Substitutions in an antibody Fv designed against a bacterial retroviral aspartyl protease

Target protease, possibly a single domain: MGTFHVKFTIRNPANPERSLHLEGLVDSGAHFTQVPMTLLEQIGLIPFGTRRVQYADGTVISKPVASAEIQIGDEVTPTVILCGGPSDLILLGAFTLEGLNLGVDPVRKTLVPLIAPQA

Starting Fv: VH: QVQLVQSGGGVVQPRRSLRLSCAASGFTFSDNLMHWVRQAPGKGLEWVAVILRSGGNAYYADSVKGRFTVSRDNSKNTLYLQMNSLRAEDTSVYYCARVEPLPTDNGDSTYALGTWGQGTLVTVSS VL: QPVLTQPPSASGSPGQRVTISCSGSSSSIGSGPVNWYQQLPGTAPKLLIYSDNKRPSGVPDRFSGSKSGTSASLAISGLQSEDEAVYYCAALDLSRAGLPVFGGGTKLTVL

Here is the predicted structure of the unmutated complex.
């Protein structure tokens, strides 16, 4: 499966000057965006709970979650962020990409505009 | 047993300073976010501050920002509130509180203020 | 003005059921969990209800919580004289980085 990196901005909604410019791995298997906790603390994001998540190797763990604003290009969305450990990858997850009206072209290894269906 | 024991209150004049302490026991203090919440006489609860686990980042209510500093010493299991430039409207009982993960569904949890200190009265009076 | 609005008082007789309302917004009650705190006279607050309708260990089942839209409610059935206290709703305000906000409190009198 094609994976690639994308640059994005993560921002604290309560204090927009507190932001980071990061590079995240787009992987078709990730539902949640994940960022190491130490980076989230630098911009003052506060976890509000935990979520159980399963990784590709079958491992199930509980991770803290926080709420943040993600920006790619001109698109901005609020999203839930898994708070990763110090060795965890920065991942851009499907929930965040859909909120940005973006899909994945795995052959071209790029993000493409997505027109999401409405009920 | 899980406890938060508070100290450091008293009567002070306006524009002076005071430091409150909150000593923790019965849990792994370094794993917990900690809050300060205050209550003016005859009034409701007002959130004051939160400090993250590492102690490097904190948030403050607008009413105290720039005057109050929350800190923690994880080696001493102690939370502090340094209150500078005190005003009459800062007169309150000050509570420290521990954020606890409480179970919801499917092994998920939500955070709530599950353990509170006994409260410390600070009176700012001319 | 408080982000969460509660009636300032409520009353009931022993054995009755009383409800206490809490009104918020889509960014507070509408988007996240609602907690309730009981404050007996002269004491610190105590967590009574979390995640809208769940009870911590040690809280009797005559206390119950519910949420609909941007409003929450605490119900106390089988009212007892020791339930005389101030009750606070609380939520996380997502428009303020998920910081906690409290209602103004409801003083419950047992008649």
């Amino acid at each position: 499966m094609g994976t690639f990196h994308v640059k994005f901005t993560i921002r604290n909604p309560a204090n927009p000057e507190r932001s980071l410019h990061l590079e995240g791995l787009v992987d078709s298997g990730a539902h949640f965006t994940q960022v190491p906790m130490t980076l989230l603390e630098q911009i003052g994001l506060i976890p509000f709970g935990t979520r159980r998540v399963q990784y590709a190797d079958g491992t199930v763990i509980s991770k803290p979650v926080a709420s943040a604003e993600i920006q790619i290009g001109d698109e901005v969305t609020p999203t839930v962020i898994l708070c990763g450990g110090p060795s965890d990858l920065i991942l851009l997850g499907a929930f965040t990409l859909e909120g940005l009206n973006l899909g994945v072209d795995p052959v071209r290894k790029t993000l493409v505009p997505l027109i999401a269906p409405q009920a | 047993q899980v406890q938060l024991v508070q100290s450091g209150g008293g009567v002070v004049q306006p524009r002076r300073s005071l430091r409150l302490s909150c000593a923790a026991s019965g849990f792994t203090f370094s794993d917990n976010l900690m809050h300060w919440v205050r209550q003016a006489p005859g009034k409701g609860l007002e959130w004051v501050a939160v400090i993250l686990r590492s102690g490097g980042n904190a948030y403050y209510a607008d009413s105290v920002k720039g005057r109050f500093t929350v800190s923690r010493d994880n080696s001493k299991n102690t939370l502090y509130l340094q209150m500078n430039s005190l005003r009459a409207e800062d007169t309150s009982v000050y509570y420290c509180a521990r954020v606890e993960p409480l179970p919801t569904d499917n092994g998920d949890s939500t955070y709530a203020l599950g353990t509170w200190g006994q409260g410390t009265l600070v009176t700012v009076s001319s | 003005q408080p982000v969460l609005t509660q009636p300032p008082s409520a009353s009931g007789s022993p054995g009755q059921r009383v409800t206490i309302s809490c009104s918020g917004s889509s960014s507070s009650i509408g988007s996240g969990p609602v907690n309730w705190y009981q404050q007996l006279p002269g004491t610190a607050p105590k967590l009574l209800i979390y995640s809208d309708n769940k009870r911590p260990s040690g809280v009797p089942d005559r206390f119950s919580g519910s949420k609909s839209g941007t409003s929450a409610s605490l119900a106390i059935s089988g009212l007892q004289s020791e339930d005389e206290a101030v009750y606070y709703c609380a939520a996380l305000d997502l428009s303020r980085a998920g910081l906690p906000v409290f209602g103004g409190g409801t003083k419950l009198t047992v008649l």

The site centres on target residues Glu41 to Arg52, which run from a helix through a loop into a strand. Heavy-chain CDR-H2 starts out against Glu41 and Gly44, and CDR-H3 lies along Pro47 to Arg52. Binder residues carry the prefix H: or L: for the heavy or light chain, target residues carry none, and numbering is sequential along each chain. All structures and binding outcomes here are a model's predictions, not assay measurements.

The first mutant combines H:Leu33Ile, H:Val50Ile and L:Leu99Gly. All three original residues graze Ile46, and H:Leu33 also brushes Pro47. By the model, the mutant is less likely to bind than the starting design, which remains the current lead. It cannot be placed reliably on the target, so no contacts explain the decline.

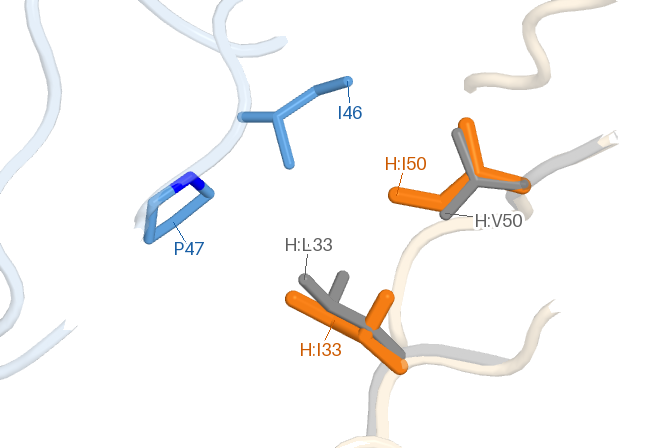
H:Leu33Ile and H:Val50Ile are overlaid on the earlier pose, with old side chains gray, new ones orange, and target Ile46 and Pro47 blue. Only one of the repeated predictions is pictured each time, with dashes for its possible hydrogen bonds; the discussion ignores those that don't recur across predictions.

The next mutant carries H:Leu52Lys, H:Ser54Arg and H:Thr110Val. H:Leu52 rests against Glu41, H:Ser54 hydrogen-bonds to it, and H:Thr110 skims Phe48 and Gly49. The model finds binding far less likely and settles on no clear pose. Positive charges might seem suited to Glu41, but lysine may fit poorly beside the largely nonpolar loop that follows it. The substitutions' separate effects are unknown.

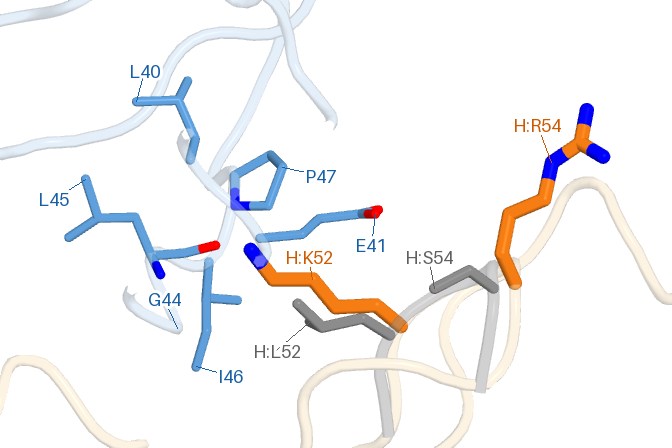
H:Leu52Lys and H:Ser54Arg are overlaid on the earlier pose near Glu41, Leu45 and Ile46.

H:Leu52Phe changes the same neighbour of Glu41 and comes with L:Leu94Gln, at a CDR-L3 position without stable target contact. This mutant is predicted to be more likely to bind and becomes the current lead. The phenyl ring covers Glu41, Gly44, Leu45 and Ile46, while L:Gln94 just reaches Ala14. H:Thr110 gains a hydrogen bond to the Phe48 backbone, and H:Ser54 and H:Asn57 lose theirs to Glu41. Broader packing plausibly outweighs those losses, although the glutamine may contribute.

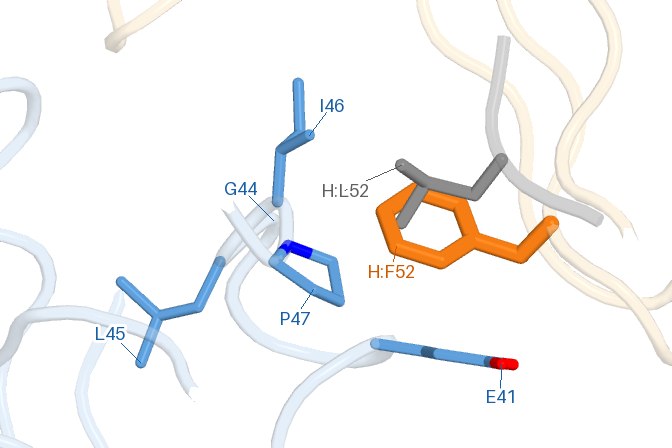
H:Leu52Phe is shown with Glu41 and Gly44 to Pro47.

L:Ala97His enlarges a CDR-L3 residue in light contact with Ala14 and Gly44. The model rates it less likely to bind than the current lead, and the alanine stays. Histidine lies against Ala14 and Asn15, hydrogen-bonding to the backbone of the former and to the latter. These added contacts do not explain the decline.

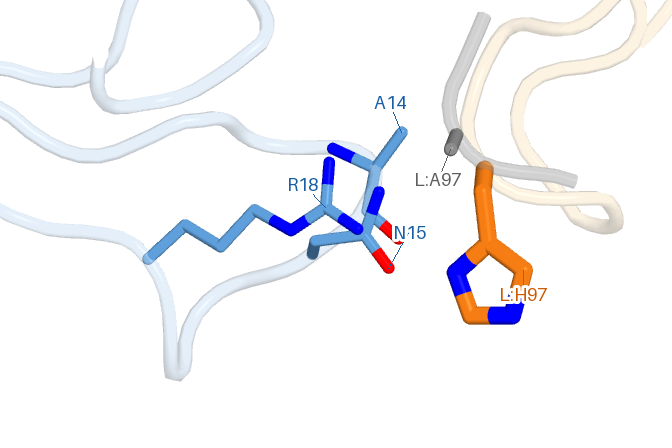
L:Ala97His is shown with Ala14, Asn15 and Arg18.

H:Tyr59Asn replaces a CDR-H2 residue that leans on Arg18 and Gly44 and hydrogen-bonds to the backbone of Glu41 and Gly44. Predicted binding is about as likely as before, and the tyrosine is retained. Asparagine keeps the Gly44 contacts and bonds to Arg18, while H:Val50 settles against Ile46 and H:Thr110 loses its bond. A smaller polar residue apparently does much of the same work.

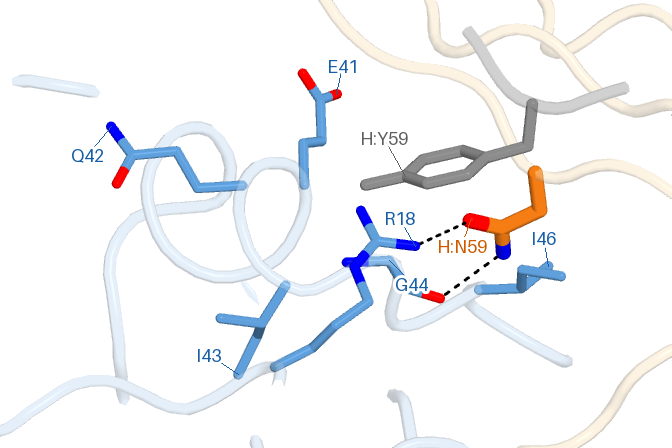
H:Tyr59Asn appears beside Arg18, Glu41 and Gly44.

H:Thr110Ala replaces the threonine bonded to the Phe48 backbone, and the accompanying L:Ser28Asn alters a CDR-L1 residue with no lasting contact. The model sees essentially no change, and neither is carried forward. Alanine only brushes Phe48 and Gly49, which suggests that the hydrogen bond is dispensable.

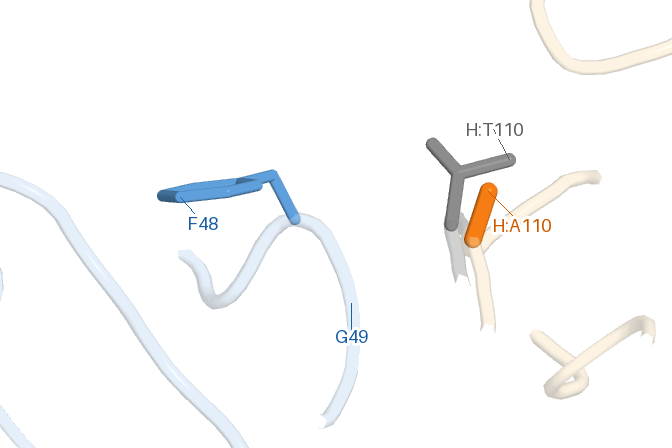
H:Thr110Ala appears beside Phe48 and Gly49.

L:Ile29Phe alters another CDR-L1 residue that makes no consistent target contact. By the model, this mutant is more likely to bind, and it becomes the current lead. The phenylalanine makes no consistent contact either, but CDR-L3 engages: L:Gln94 meets Phe48 and hydrogen-bonds to Ser67, and L:Ala97 forms a main-chain hydrogen bond with Ile46. The H:Thr110 bond is lost. The larger side chain may act indirectly, by repositioning the neighbouring loop.

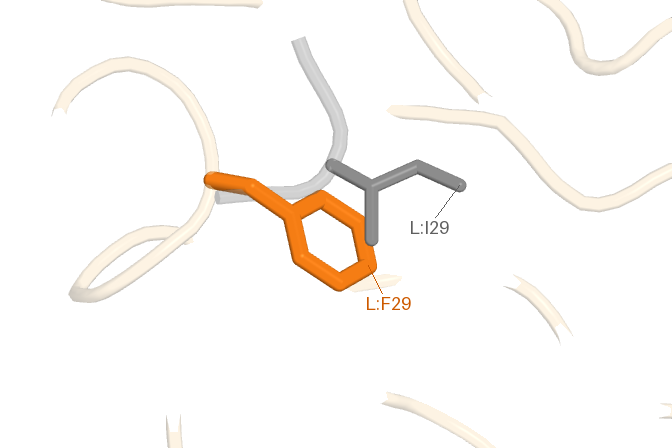
L:Ile29Phe is shown with no target residue near enough to draw.

H:Asn57Ser shortens a CDR-H2 side chain resting on Glu41. The computed likelihood of binding holds about level, and the current lead stands. Serine still meets Glu41, while a salt bridge between H:Arg53 and Glu41 disappears, apparently at little cost.

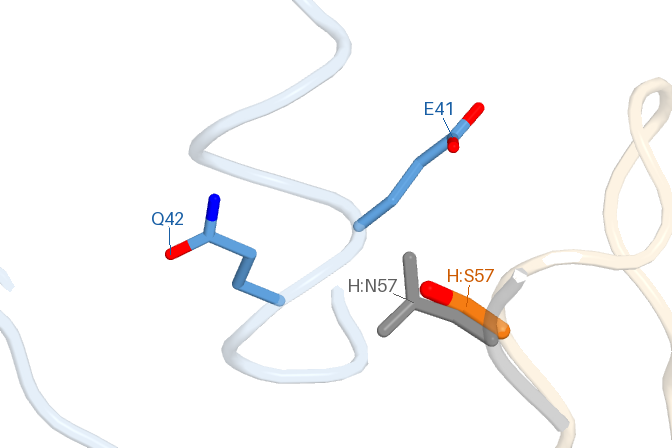
H:Asn57Ser is shown with Glu41 and Gln42.

H:Phe52Gly is paired with L:Arg96Lys. The phenylalanine spans Glu41 and Gly44 to Ile46, whereas the arginine only grazes Ala14. This mutant is far less likely to bind in the model, has no dependable pose and is dropped. Removing the ring probably matters more than the conservative exchange of positive residues, though the two are not separated.

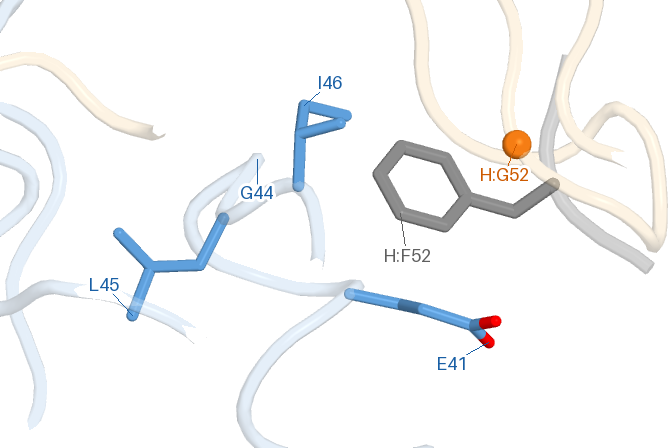
H:Phe52Gly is shown with Glu41, Gly44, Leu45 and Ile46.

H:Asp108Met replaces a CDR-H3 residue that lies against Arg51 and hydrogen-bonds to the Arg52 backbone. Binding becomes far less likely by the model, so the aspartate stays. No reliable pose emerges. Methionine is longer, uncharged and a poor hydrogen-bond partner, so the likely loss is a short polar anchor on this arginine-rich stretch.

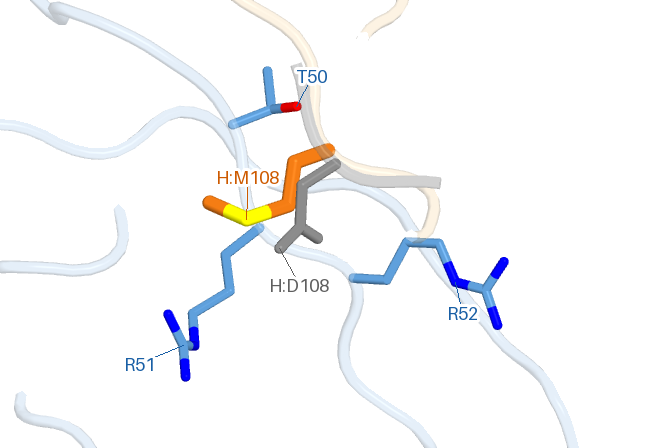
H:Asp108Met appears beside Thr50, Arg51 and Arg52.

H:Gly107Ser and H:Tyr111Leu both fall in CDR-H3. The glycine lightly touches Arg52 and Ser62, while the tyrosine covers Pro47 to Thr50 and pairs its backbone with that of Phe48. The model judges the pair far less likely to bind, with no well-defined pose, and neither is kept. Leucine may be unable to replace the flat ring, or serine may restrict a loop shape that glycine allows.

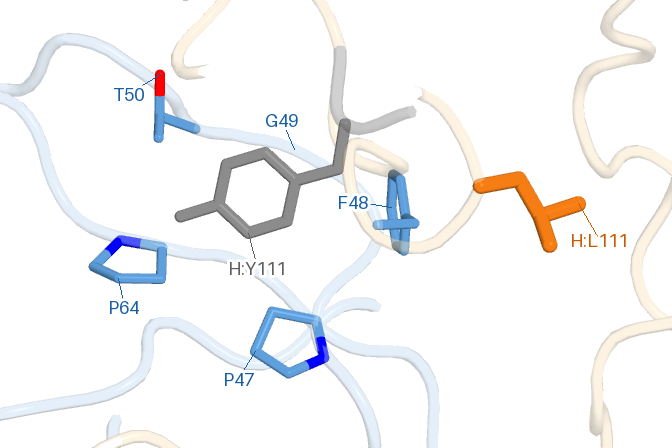
H:Tyr111Leu is overlaid on the earlier pose near Pro47 to Thr50 and Pro64.

Another mutant joins H:Asn57Ser with H:Thr104Ile and L:Ser31Ile. Of the original residues, only the asparagine has a stable contact, with Glu41. The mutant is modelled as about equally likely to bind and is not adopted. Serine keeps that contact, H:Ile104 grazes Arg51, and L:Ile31 stays unengaged. The H:Ser109 backbone gains a bond to Arg51 and L:Ala97 meets Leu45, while the H:Arg53 salt bridge goes, with no evident net benefit.

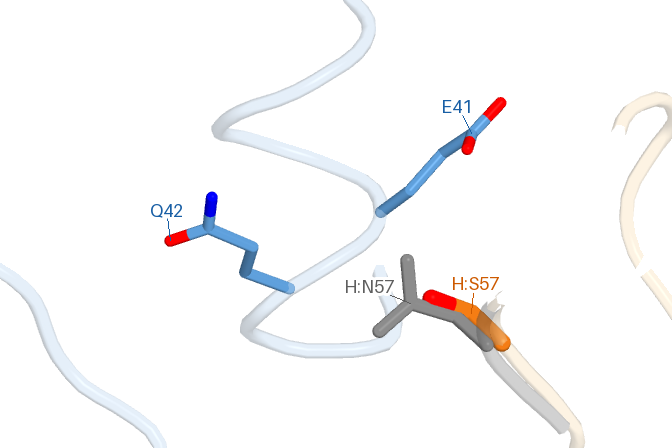
H:Asn57Ser in this triple mutant is shown with Glu41 and Gln42.

H:Tyr59Arg comes with H:Ser109Ala. In the current lead, the tyrosine rests on Arg18 and Gly44 and bonds to the backbone of Glu41, Gln42 and Gly44, while the serine bonds to Thr50 through both backbone and hydroxyl. The prediction is that binding is less likely, and both are set aside. Arginine retains only the Gly44 bond, and alanine keeps the backbone bonds but trades the hydroxyl's bond for packing. L:Gln94 also leaves Phe48, and L:Ala97 loses its bond to Ile46. Thinner hydrogen bonding at either substituted position could be responsible.

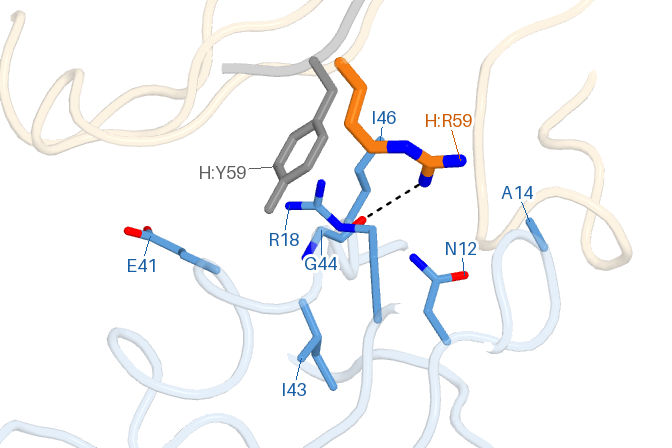
H:Tyr59Arg is shown with target residues including Asn12, Arg18, Glu41 and Gly44.

H:Ser109Pro, H:Tyr111Ala and L:Leu99Tyr alter residues that contact Thr50, Pro47 to Thr50, and Ile46, respectively. Together they make binding far less likely in the model, which cannot position the mutant with confidence, and the current lead is unchanged. Proline lacks the backbone NH used in strand pairing, alanine removes the ring, and tyrosine may crowd Ile46. Any of these could contribute.

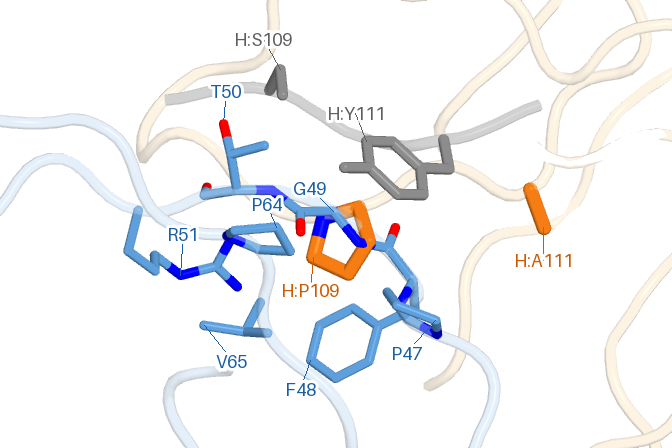
H:Tyr111Ala and H:Ser109Pro are overlaid on the earlier pose near Pro47 to Arg51.

H:Val50Ile, H:Asn57His and H:Asp108Glu replace the neighbours of Ile46, Glu41, and Arg51 and Arg52, respectively. The mutant is predicted to be far less likely to bind and is discarded. Isoleucine still meets Ile46, and histidine reaches Glu41 and Gln42. Glutamate forms a salt bridge with Arg51 but lacks the bond to the Arg52 backbone. H:Tyr111 also leaves Thr50, and the H:Arg53 salt bridge is lost. Taken with the methionine result, this suggests that aspartate's geometry matters beyond its charge, although the other substitutions may share the blame.

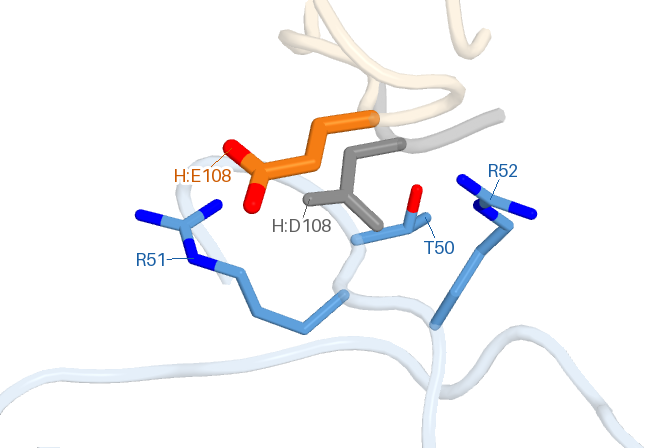
H:Asp108Glu appears beside Thr50, Arg51 and Arg52.

H:Asn57Ser is next combined with L:Gly32Pro and L:Leu99Val. The asparagine rests on Glu41, the glycine has no stable contact, and the leucine lies against Ile46. By the model, this mutant is more likely to bind, and it becomes the current lead. Serine stays on Glu41, valine only brushes Ile46, and proline remains unengaged, but L:Phe29 now settles against Pro13, Ser67 and Ala68. Lost are the H:Phe52 contact with Gly44, the H:Arg53 salt bridge and the L:Gln94 bond to Ser67. Because H:Asn57Ser alone is neutral, the light-chain substitutions probably matter, perhaps through proline stiffening CDR-L1.

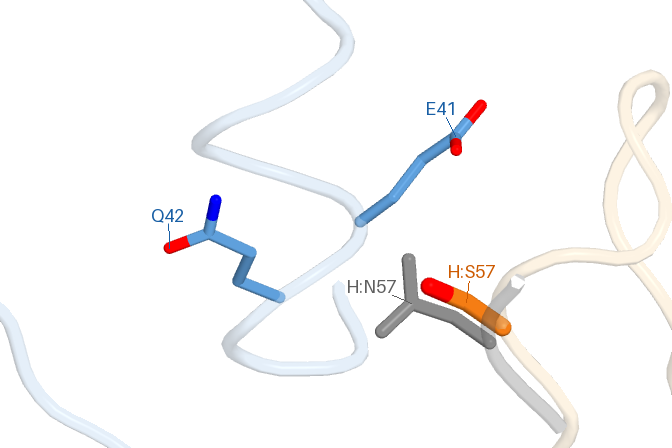
H:Asn57Ser in this combination is shown with Glu41 and Gln42.

This mutant is the best design overall, carrying H:Leu52Phe, H:Asn57Ser, L:Ile29Phe, L:Gly32Pro, L:Leu94Gln and L:Leu99Val. The model rates it far more likely to bind than the start and is confident of its interface.

Final Fv: VH: QVQLVQSGGGVVQPRRSLRLSCAASGFTFSDNLMHWVRQAPGKGLEWVAVIFRSGGSAYYADSVKGRFTVSRDNSKNTLYLQMNSLRAEDTSVYYCARVEPLPTDNGDSTYALGTWGQGTLVTVSS VL: QPVLTQPPSASGSPGQRVTISCSGSSSSFGSPPVNWYQQLPGTAPKLLIYSDNKRPSGVPDRFSGSKSGTSASLAISGLQSEDEAVYYCAALDQSRAGVPVFGGGTKLTVL

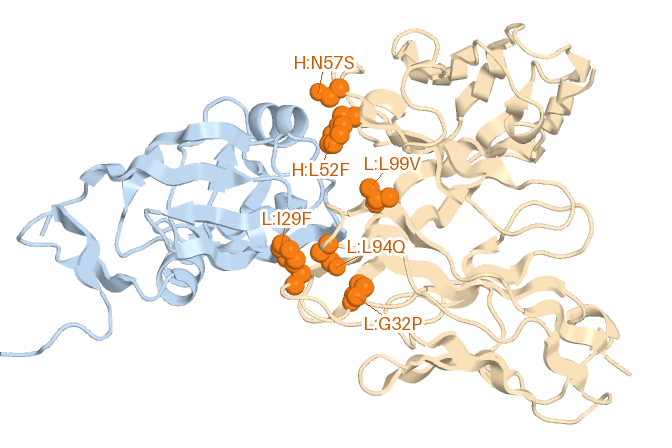
The final complex is shown with the target pale blue, the binder pale orange, and side chains that differ from the start as orange spheres.

The predictions favor a binder that pairs CDR-H3 with the target strand from Phe48 to Arg52, using a short carboxylate at H:108 and, on evidence from combined substitutions, serine at H:109 and an aromatic ring at H:111. In CDR-H2 they favor phenylalanine at H:52 over Glu41, Leu45 and Ile46, and a neutral hydrogen-bonding residue at H:59, either tyrosine or asparagine. In the light chain they favor phenylalanine at L:29, possibly supported by proline at L:32, and a small residue at L:97 whose backbone can pair with Ile46. H:57 tolerates serine and H:110 alanine. They disfavor lengthening H:108, removing the rings at H:52 or H:111, and placing histidine at L:97, as well as the tested combinations that put lysine or arginine into CDR-H2.